The target is a bacterial DUF3597 domain-containing protein.

Target sequence: MSIFGKIMSAIFGTKADAAPAGGGAAGGAAPAGGSSSAAPGAAPAQTVDVAPILDKAVAAKGEKLEWRTSIVDLMKALDIDSSFAARKELAKELGYTGDSNDSASMNIWLHKQVMTKLAANGGKLPPEIKQ

Starting minibinder sequence: SAELRNLIKQLLDIIEEAGRLIKSGKLSEENLREAAREFRVGSREYKKIVKRFEEAEKLGEEERKKIEYELEDEVARYQDRLYLAISKAKKEIN

Predicted structure:
Amino acid sequence: MSIFGKIMSAIFGTKADAAPAGGGAAGGAAPAGGSSSAAPGAAPAQTVDVAPILDKAVAAKGEKLEWRTSIVDLMKALDIDSSFAARKELAKELGYTGDSNDSASMNIWLHKQVMTKLAANGGKLPPEIKQ
Amino acid sequence: SAELRNLIKQLLDIIEEAGRLIKSGKLSEENLREAAREFRVGSREYKKIVKRFEEAEKLGEEERKKIEYELEDEVARYQDRLYLAISKAKKEIN
């Protein structure tokens, strides 16, 4: 499984506890299944608030992980390998064209891209994250 | 390892950039306070990281690799914190 796929699974695969308010009443109950309910690359109709999911993951770790601002902390909160090698692989998966040996520049880009893709795949971002 | 040494160097580079921004006199009070805090914390942890890195070079390969994996996470953590404080400060200057 790709590193980006692990991030997506960790956030959306655990969303049952933070299911959208309309999931039982409006549109969330309609999909036949969760694994392929949306076309690849299409914006999903549902919205999953990522902040409660990630805040819960951070609380479970017992560390102050700043997932809102740090790709490393986000990956650590989700129990995903956050090593430099893993971040370079994630960068390759997401199409990073910068210098992957420039860790700080790559990390900032990675965080922005992951948040953008979360929003594109049905994630509701907190207002302080303007991607 | 050479890769970890480069990451530690990058952490130092970001610490030095934070110092330059703090000295610039262009930051709002809030961003200056945050940048100064992160500069102080990052500088302290950098020194600890360098010491642990140098001590690890004296160990057997197995023990050294274990410590270096831990150091890699710590380097990235403080790189990210400093980079974000700097980015926030630069955004407000614009």

However plausible, the structures and binding effects here are predictions, not measurements.

## Step 1: Positions 3, 10 and 84

Problem: Is binding enhanced by changing the binder's E to L at position 3, Q to A at position 10 and L to H at position 84?

Solution: No, predicted binding is greatly diminished. In the starting binder, E3 on helix 1 meets target F84 and K88, Q10 hydrogen-bonds to the target's backbone, and L84 on helix 3 rests against target I108. The variant cannot be placed reliably, and no single replacement can be blamed.

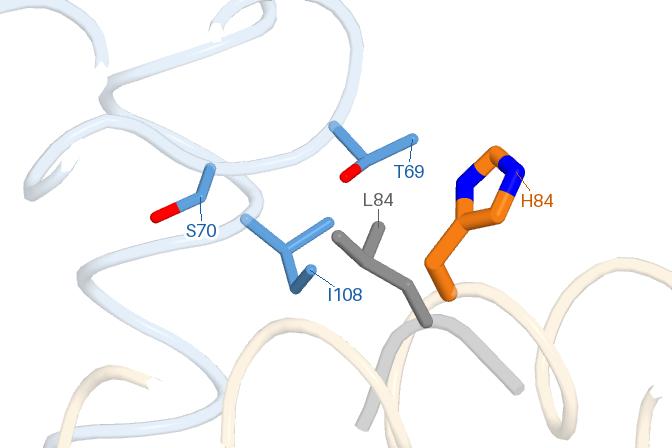
L to H at position 84, with the old side chain gray, the new one orange, and target T69, S70 and I108 blue. Dashes in these pictures mark polar contacts in a single prediction; the text follows the consensus of the predictions, so the two can differ.

## Step 2: Position 84

Problem: Does the binder attach better after L to I at position 84?

Solution: No, it is predicted to attach less well. Leucine lies against target I108, whereas the isoleucine variant has no dependable placement. Both are hydrophobic and equal in size, so shape may matter here.

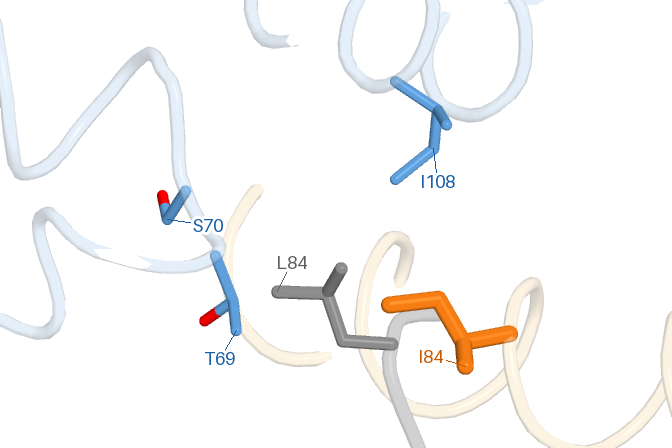
L to I at position 84, with target T69, S70 and I108.

## Step 3: Position 73

Problem: Is D to I at position 73 an improvement over the best design so far?

Solution: Yes, a large predicted improvement, and it carries forward. On helix 3, the aspartate only grazes target K76 and S82, and isoleucine brushes these and V72. Binder R77 also gains packing against the target's D73. Shedding a charge may make this surface easier to bury, though such light contacts hardly explain the size of the gain.

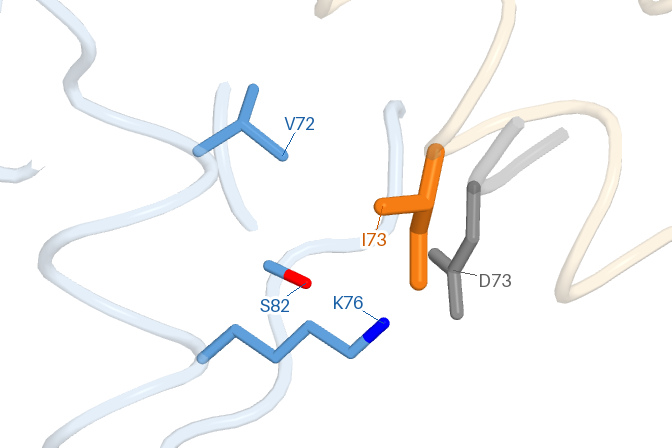
D to I at position 73, with target V72, K76 and S82.

## Step 4: Position 80

Problem: Is D to L at position 80 positive, negative or null for affinity?

Solution: Negative, by prediction. Binder D80, on helix 3, hydrogen-bonds to target N107 and sits against I108. Leucine fits against target S70 and I108, but its side chain cannot hydrogen-bond, suggesting that packing alone is not enough here.

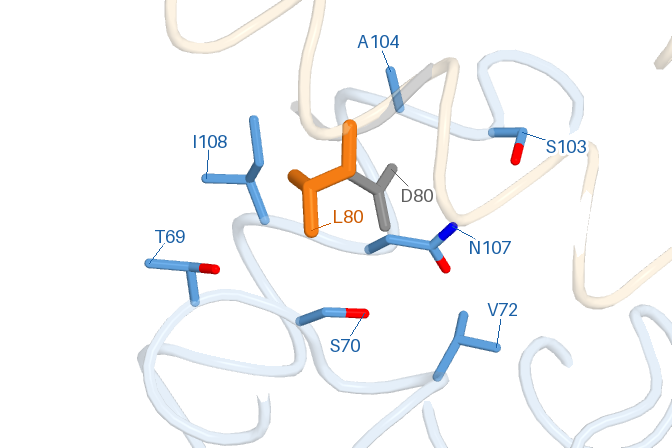
D to L at position 80, with target S70, N107 and I108.

## Step 5: Position 3

Problem: Which way does affinity move with E to Y at position 3?

Solution: Downward, in the model. Binder E3 leans on target F84 and forms a salt bridge with K88. With tyrosine the binder sits differently, and Y3 meets target T69 and I108 instead. The salt bridge may help set the original orientation.

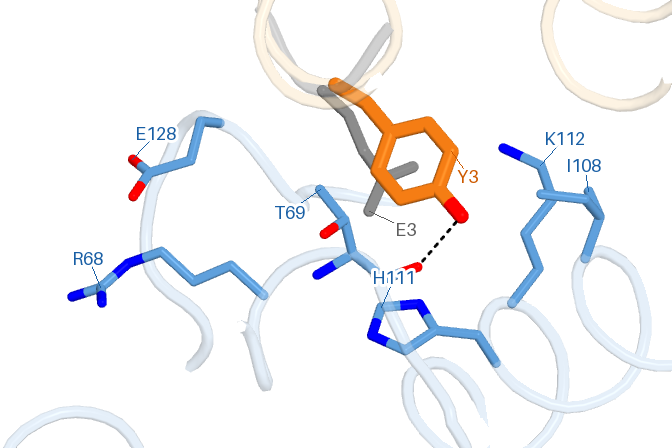
E to Y at position 3, with the old binder laid onto the new pose beside target T69 and I108.

## Step 6: Position 7

Problem: Is binding enhanced by L to D at position 7?

Solution: No, predicted binding is sharply diminished. Binder L7, on helix 1, presses against the ring of target F84. Aspartate hydrogen-bonds to target S103 instead, and binder E3 loses its salt bridge to target K88. New polar contacts nearby apparently cannot make up for these losses.

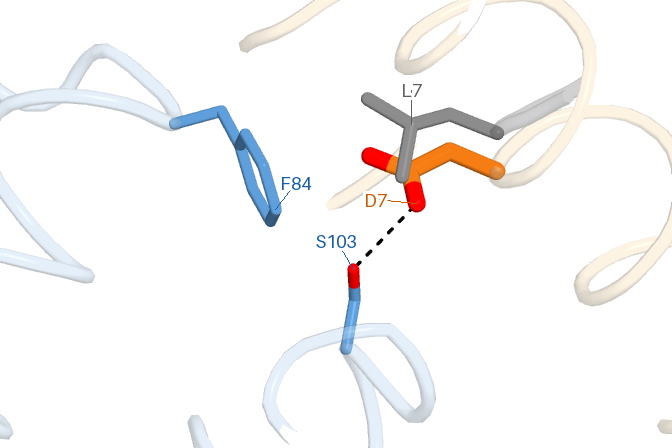
L to D at position 7, with target F84 and S103.

## Step 7: Position 7 again

Problem: Does the binder attach better after L to S at position 7?

Solution: No, it is expected to attach less well. Serine gives up leucine's contact with target F84 and finds no lasting partner. Both polar replacements point to a need for hydrophobic bulk here, with serine perhaps costing less because it is uncharged.

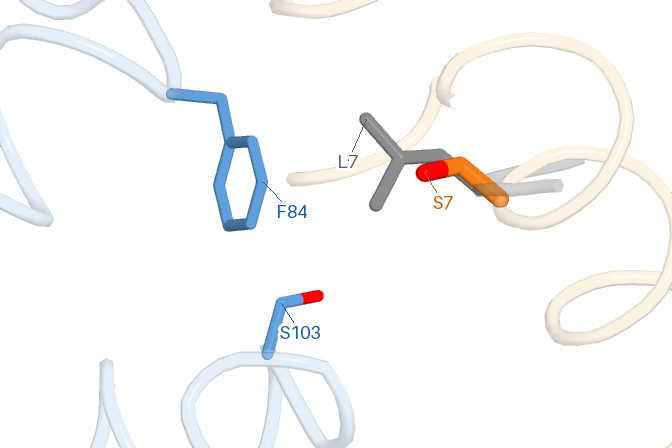
L to S at position 7, with target F84 and S103.

## Step 8: Position 77

Problem: Does R to H at position 77 improve on the best design so far?

Solution: No, it is a predicted setback. From helix 3, binder R77 forms a salt bridge with target D73, hydrogen-bonds to the backbone of K64 and lies along V72. Histidine manages only a hydrogen bond to target D73, probably because it is shorter and mostly neutral.

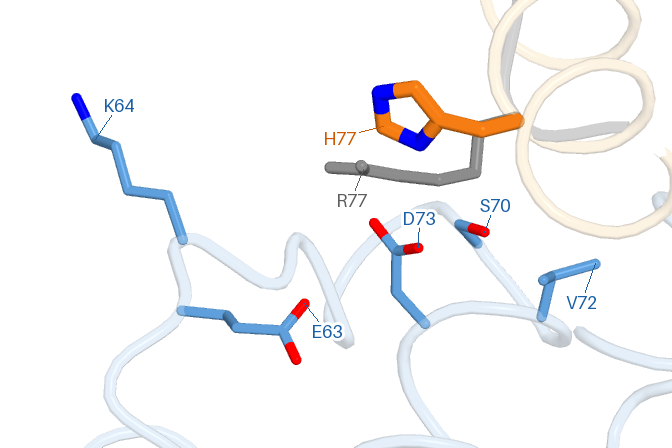
R to H at position 77, with target K64, V72 and D73.

## Step 9: Position 77 again

Problem: How does R to Y at position 77 rate for affinity: positive, negative or null?

Solution: Strongly negative, by prediction. The variant has no trustworthy pose, so its contacts are unknown. A bulky, neutral ring is presumably a poor substitute for the flexible, positive arginine that pairs with target D73.

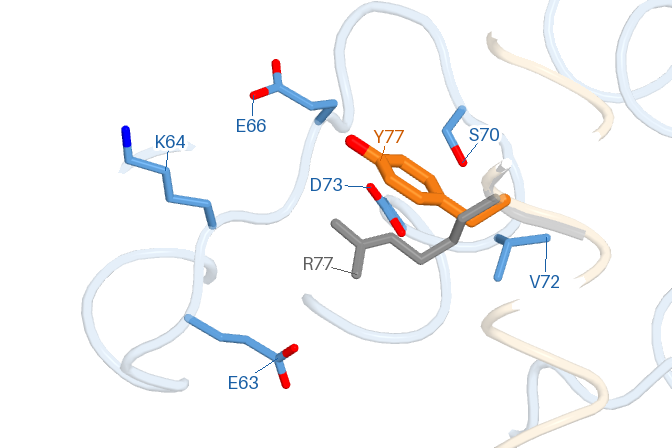
R to Y at position 77, with the variant laid onto the earlier pose beside target K64, V72 and D73.

## Step 10: Position 72

Problem: In which direction does affinity move with E to D at position 72?

Solution: Upward, in the model, and the replacement is kept. Binder E72, on helix 3, touches target F84 and hydrogen-bonds to its backbone. Aspartate preserves this while adding packing against target S83 and a salt bridge with R87. The shorter side chain seems to place the same charge more suitably.

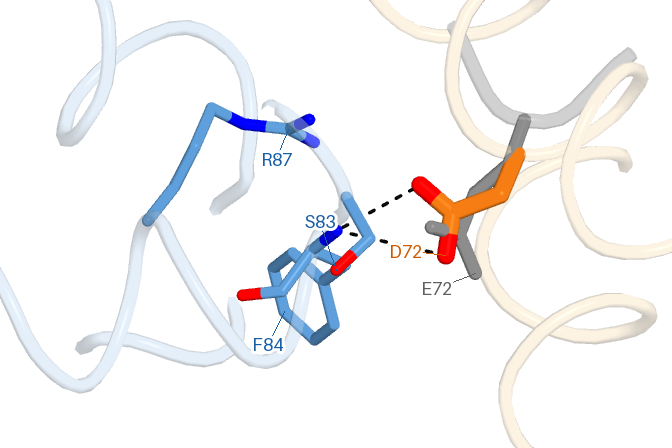
E to D at position 72, with target S83, F84 and R87.

## Step 11: Leucine at position 77

Problem: Is binding enhanced by R to L at position 77?

Solution: No, computed binding is much diminished. Leucine only skims target D73, giving up arginine's salt bridge there, its bond to the K64 backbone and its contact with V72. As with histidine and tyrosine, the likely problem is lost charge and reach.

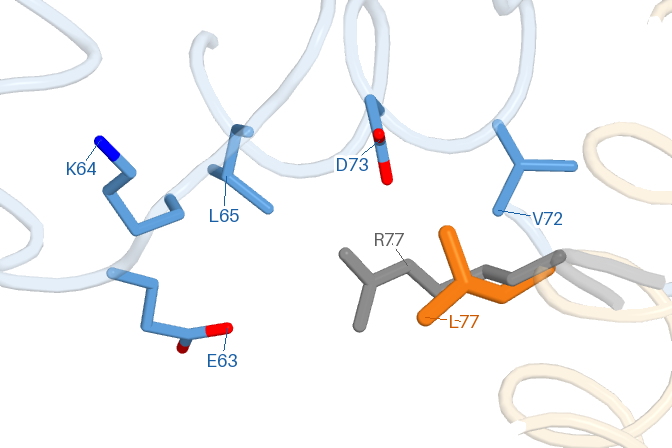
R to L at position 77, with target K64, V72 and D73.

## Step 12: Back to position 80

Problem: Does the binder attach better after D to A at position 80?

Solution: No, it is predicted to attach far less well. Alanine loses the hydrogen bond to target N107 and scarcely reaches I108, while binder R77 lets go of the target's K64 backbone. Leucine at least offers packing here, which may be why its penalty is smaller.

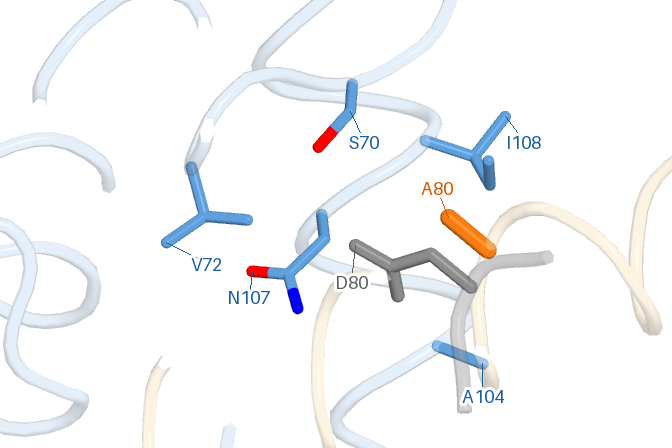
D to A at position 80, with target N107 and I108.

## Step 13: Position 69

Problem: Is Y to K at position 69 an improvement over the best design so far?

Solution: No, predicted binding is on par, so tyrosine stays. Binder Y69, on helix 3, hydrogen-bonds to target D81 and rests against D81 and S83. Lysine keeps the S83 contact and forms a salt bridge with D81, apparently an even trade.

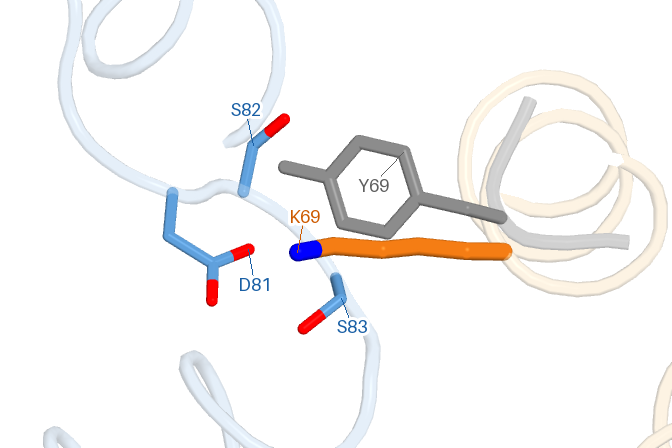
Y to K at position 69, with target D81, S82 and S83.

## Step 14: Positions 9, 14 and 80

Problem: Together, are K to R at position 9, I to L at position 14 and D to N at position 80 positive, negative or null for affinity?

Solution: Positive, by prediction, and all three carry forward. On helix 1, position 9 has no lasting target contact and position 14 grazes target A104, both before and after. Position 80 leaves target N107 and I108 to hydrogen-bond with the T69 backbone and nestle against S70. That switch may contribute, but no variant isolates it.

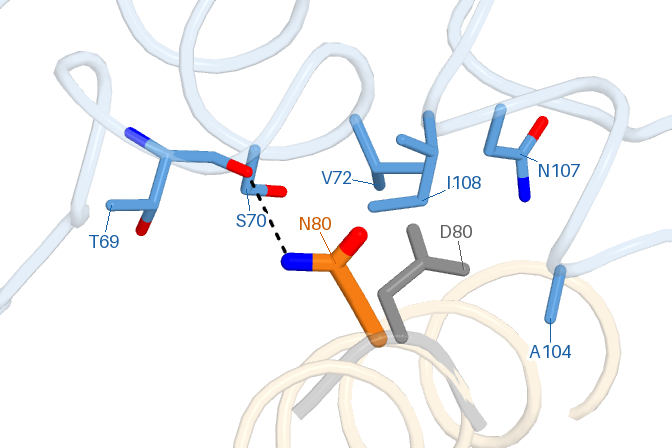
D to N at position 80, with target T69, S70, N107 and I108.

## Step 15: Position 69 again

Problem: Where does affinity go with Y to K at position 69 in this updated design?

Solution: It is predicted to stay about level, and tyrosine remains. Lysine again swaps a hydrogen bond to target D81 for a salt bridge while keeping contact with S83. Either way of engaging the aspartate seems acceptable.

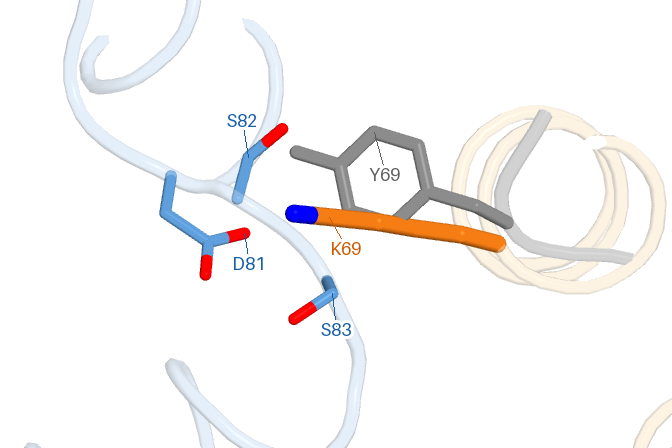
Y to K at position 69, with target D81, S82 and S83.

## Step 16: Positions 76, 77 and 83

Problem: Is binding enhanced by combining A to L at position 76, R to K at position 77 and Y to V at position 83?

Solution: No, predicted binding is greatly diminished. Beforehand, binder A76 brushes target V72, R87 and N107, binder R77 pairs with target E63 and D73, and binder Y83 covers target A104 and I108. The variant cannot be positioned with confidence. Crowding by leucine, lysine's more limited hydrogen bonding and the loss of tyrosine's ring are all possible causes along helix 3.

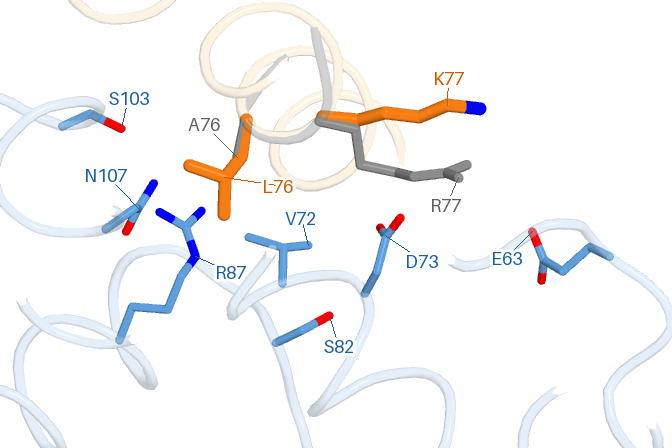
R to K at position 77 and A to L at position 76, with the variant laid onto the earlier pose beside target E63, V72, D73, R87 and N107.

## Step 17: Positions 6, 7 and 72

Problem: Does the binder attach better after N to D at position 6, L to I at position 7 and D to S at position 72?

Solution: No, it is expected to attach far less well. Position 6 loses its hydrogen bond to target N101, although binder I7 still meets target F84. Serine gives up aspartate's salt bridge to target R87 and its bond to the F84 backbone. The polar losses are plausible causes, but their effects cannot be separated from the change at position 7.

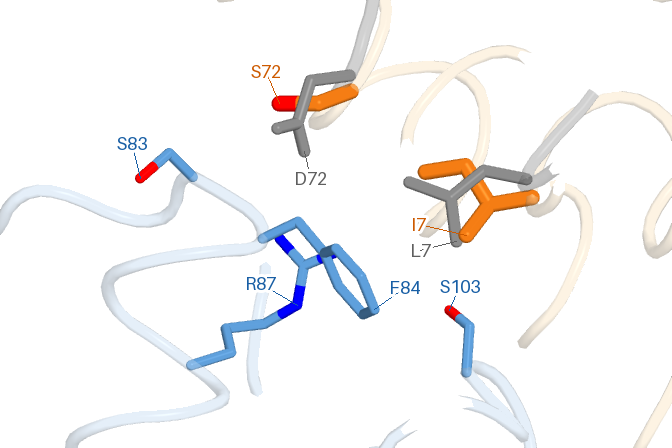
D to S at position 72 and L to I at position 7, with target S83, F84, R87 and S103.

## Step 18: Positions 30, 69 and 73

Problem: Do E to K at position 30, Y to K at position 69 and I to E at position 73 improve on the best design so far?

Solution: No, together they are a predicted setback. Position 30, on helix 2, has no stable target contact either way, and this time binder K69 fails to hold target D81. Like isoleucine, binder E73 touches target K76 and S82, adding a salt bridge and a hydrogen bond. Burying its charge may cost more than these repay, echoing step 3, though the blame cannot be assigned.

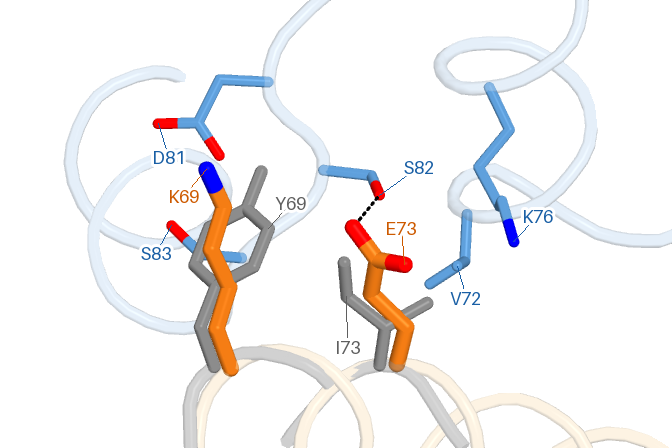
I to E at position 73 and Y to K at position 69, with target K76, D81, S82 and S83.

## Step 19: Glutamate at position 69

Problem: Which way does affinity move with Y to E at position 69?

Solution: Downward, in the model. Glutamate keeps none of tyrosine's contacts with target D81 and S83. Repulsion from D81 is a likely reason, since tyrosine and lysine can both partner that acid.

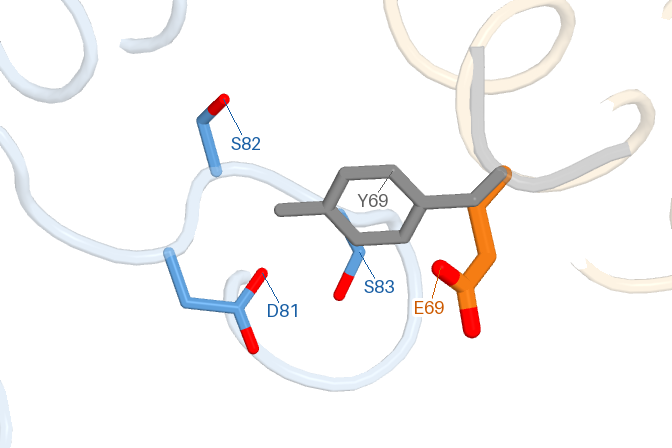
Y to E at position 69, with target D81, S82 and S83.

## What this target wants

The best design overall comes from step 14 and is predicted to bind far better than the start, with a confidently modelled interface. It carries K to R at position 9, I to L at position 14, E to D at position 72, D to I at position 73 and D to N at position 80.

Final sequence: SAELRNLIRQLLDLIEEAGRLIKSGKLSEENLREAAREFRVGSREYKKIVKRFEEAEKLGEEERKKIEYELDIEVARYQNRLYLAISKAKKEIN

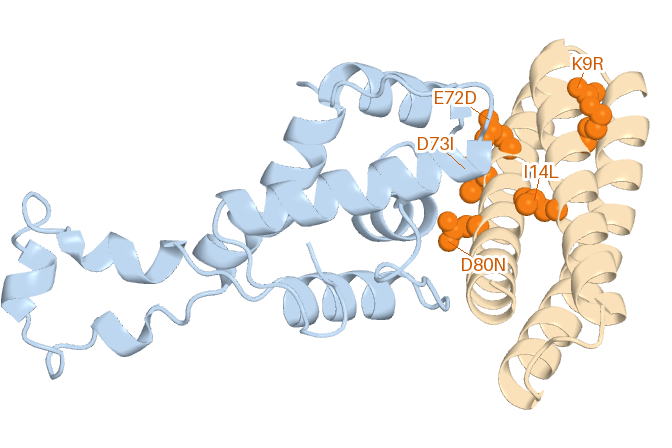
The whole final complex, with the target pale blue, the binder pale orange and side chains that differ from the start as orange spheres.

On binder helix 3, the predictions favor arginine at 77 for target E63, D73 and the K64 backbone, and aspartate at 72 for target R87 and the F84 backbone. They prefer isoleucine to an acid at 73, a compact hydrogen-bonding side chain such as asparagine or aspartate at 80, and tyrosine or lysine at 69, facing target D81. Binder Y83 and L84 supply hydrophobic cover for target I108.

On helix 1, they favor leucine at 7 against target F84 and glutamate at 3 beside target K88. Binder N6 and Q10, with Q79 on helix 3, add hydrogen bonds around target N101 and S103, though none is tested alone.

The predictions argue against aspartate or serine at binder position 7, tyrosine at 3, glutamate at 69, nonpolar side chains at 80, isoleucine at 84, and giving up the arginine at 77.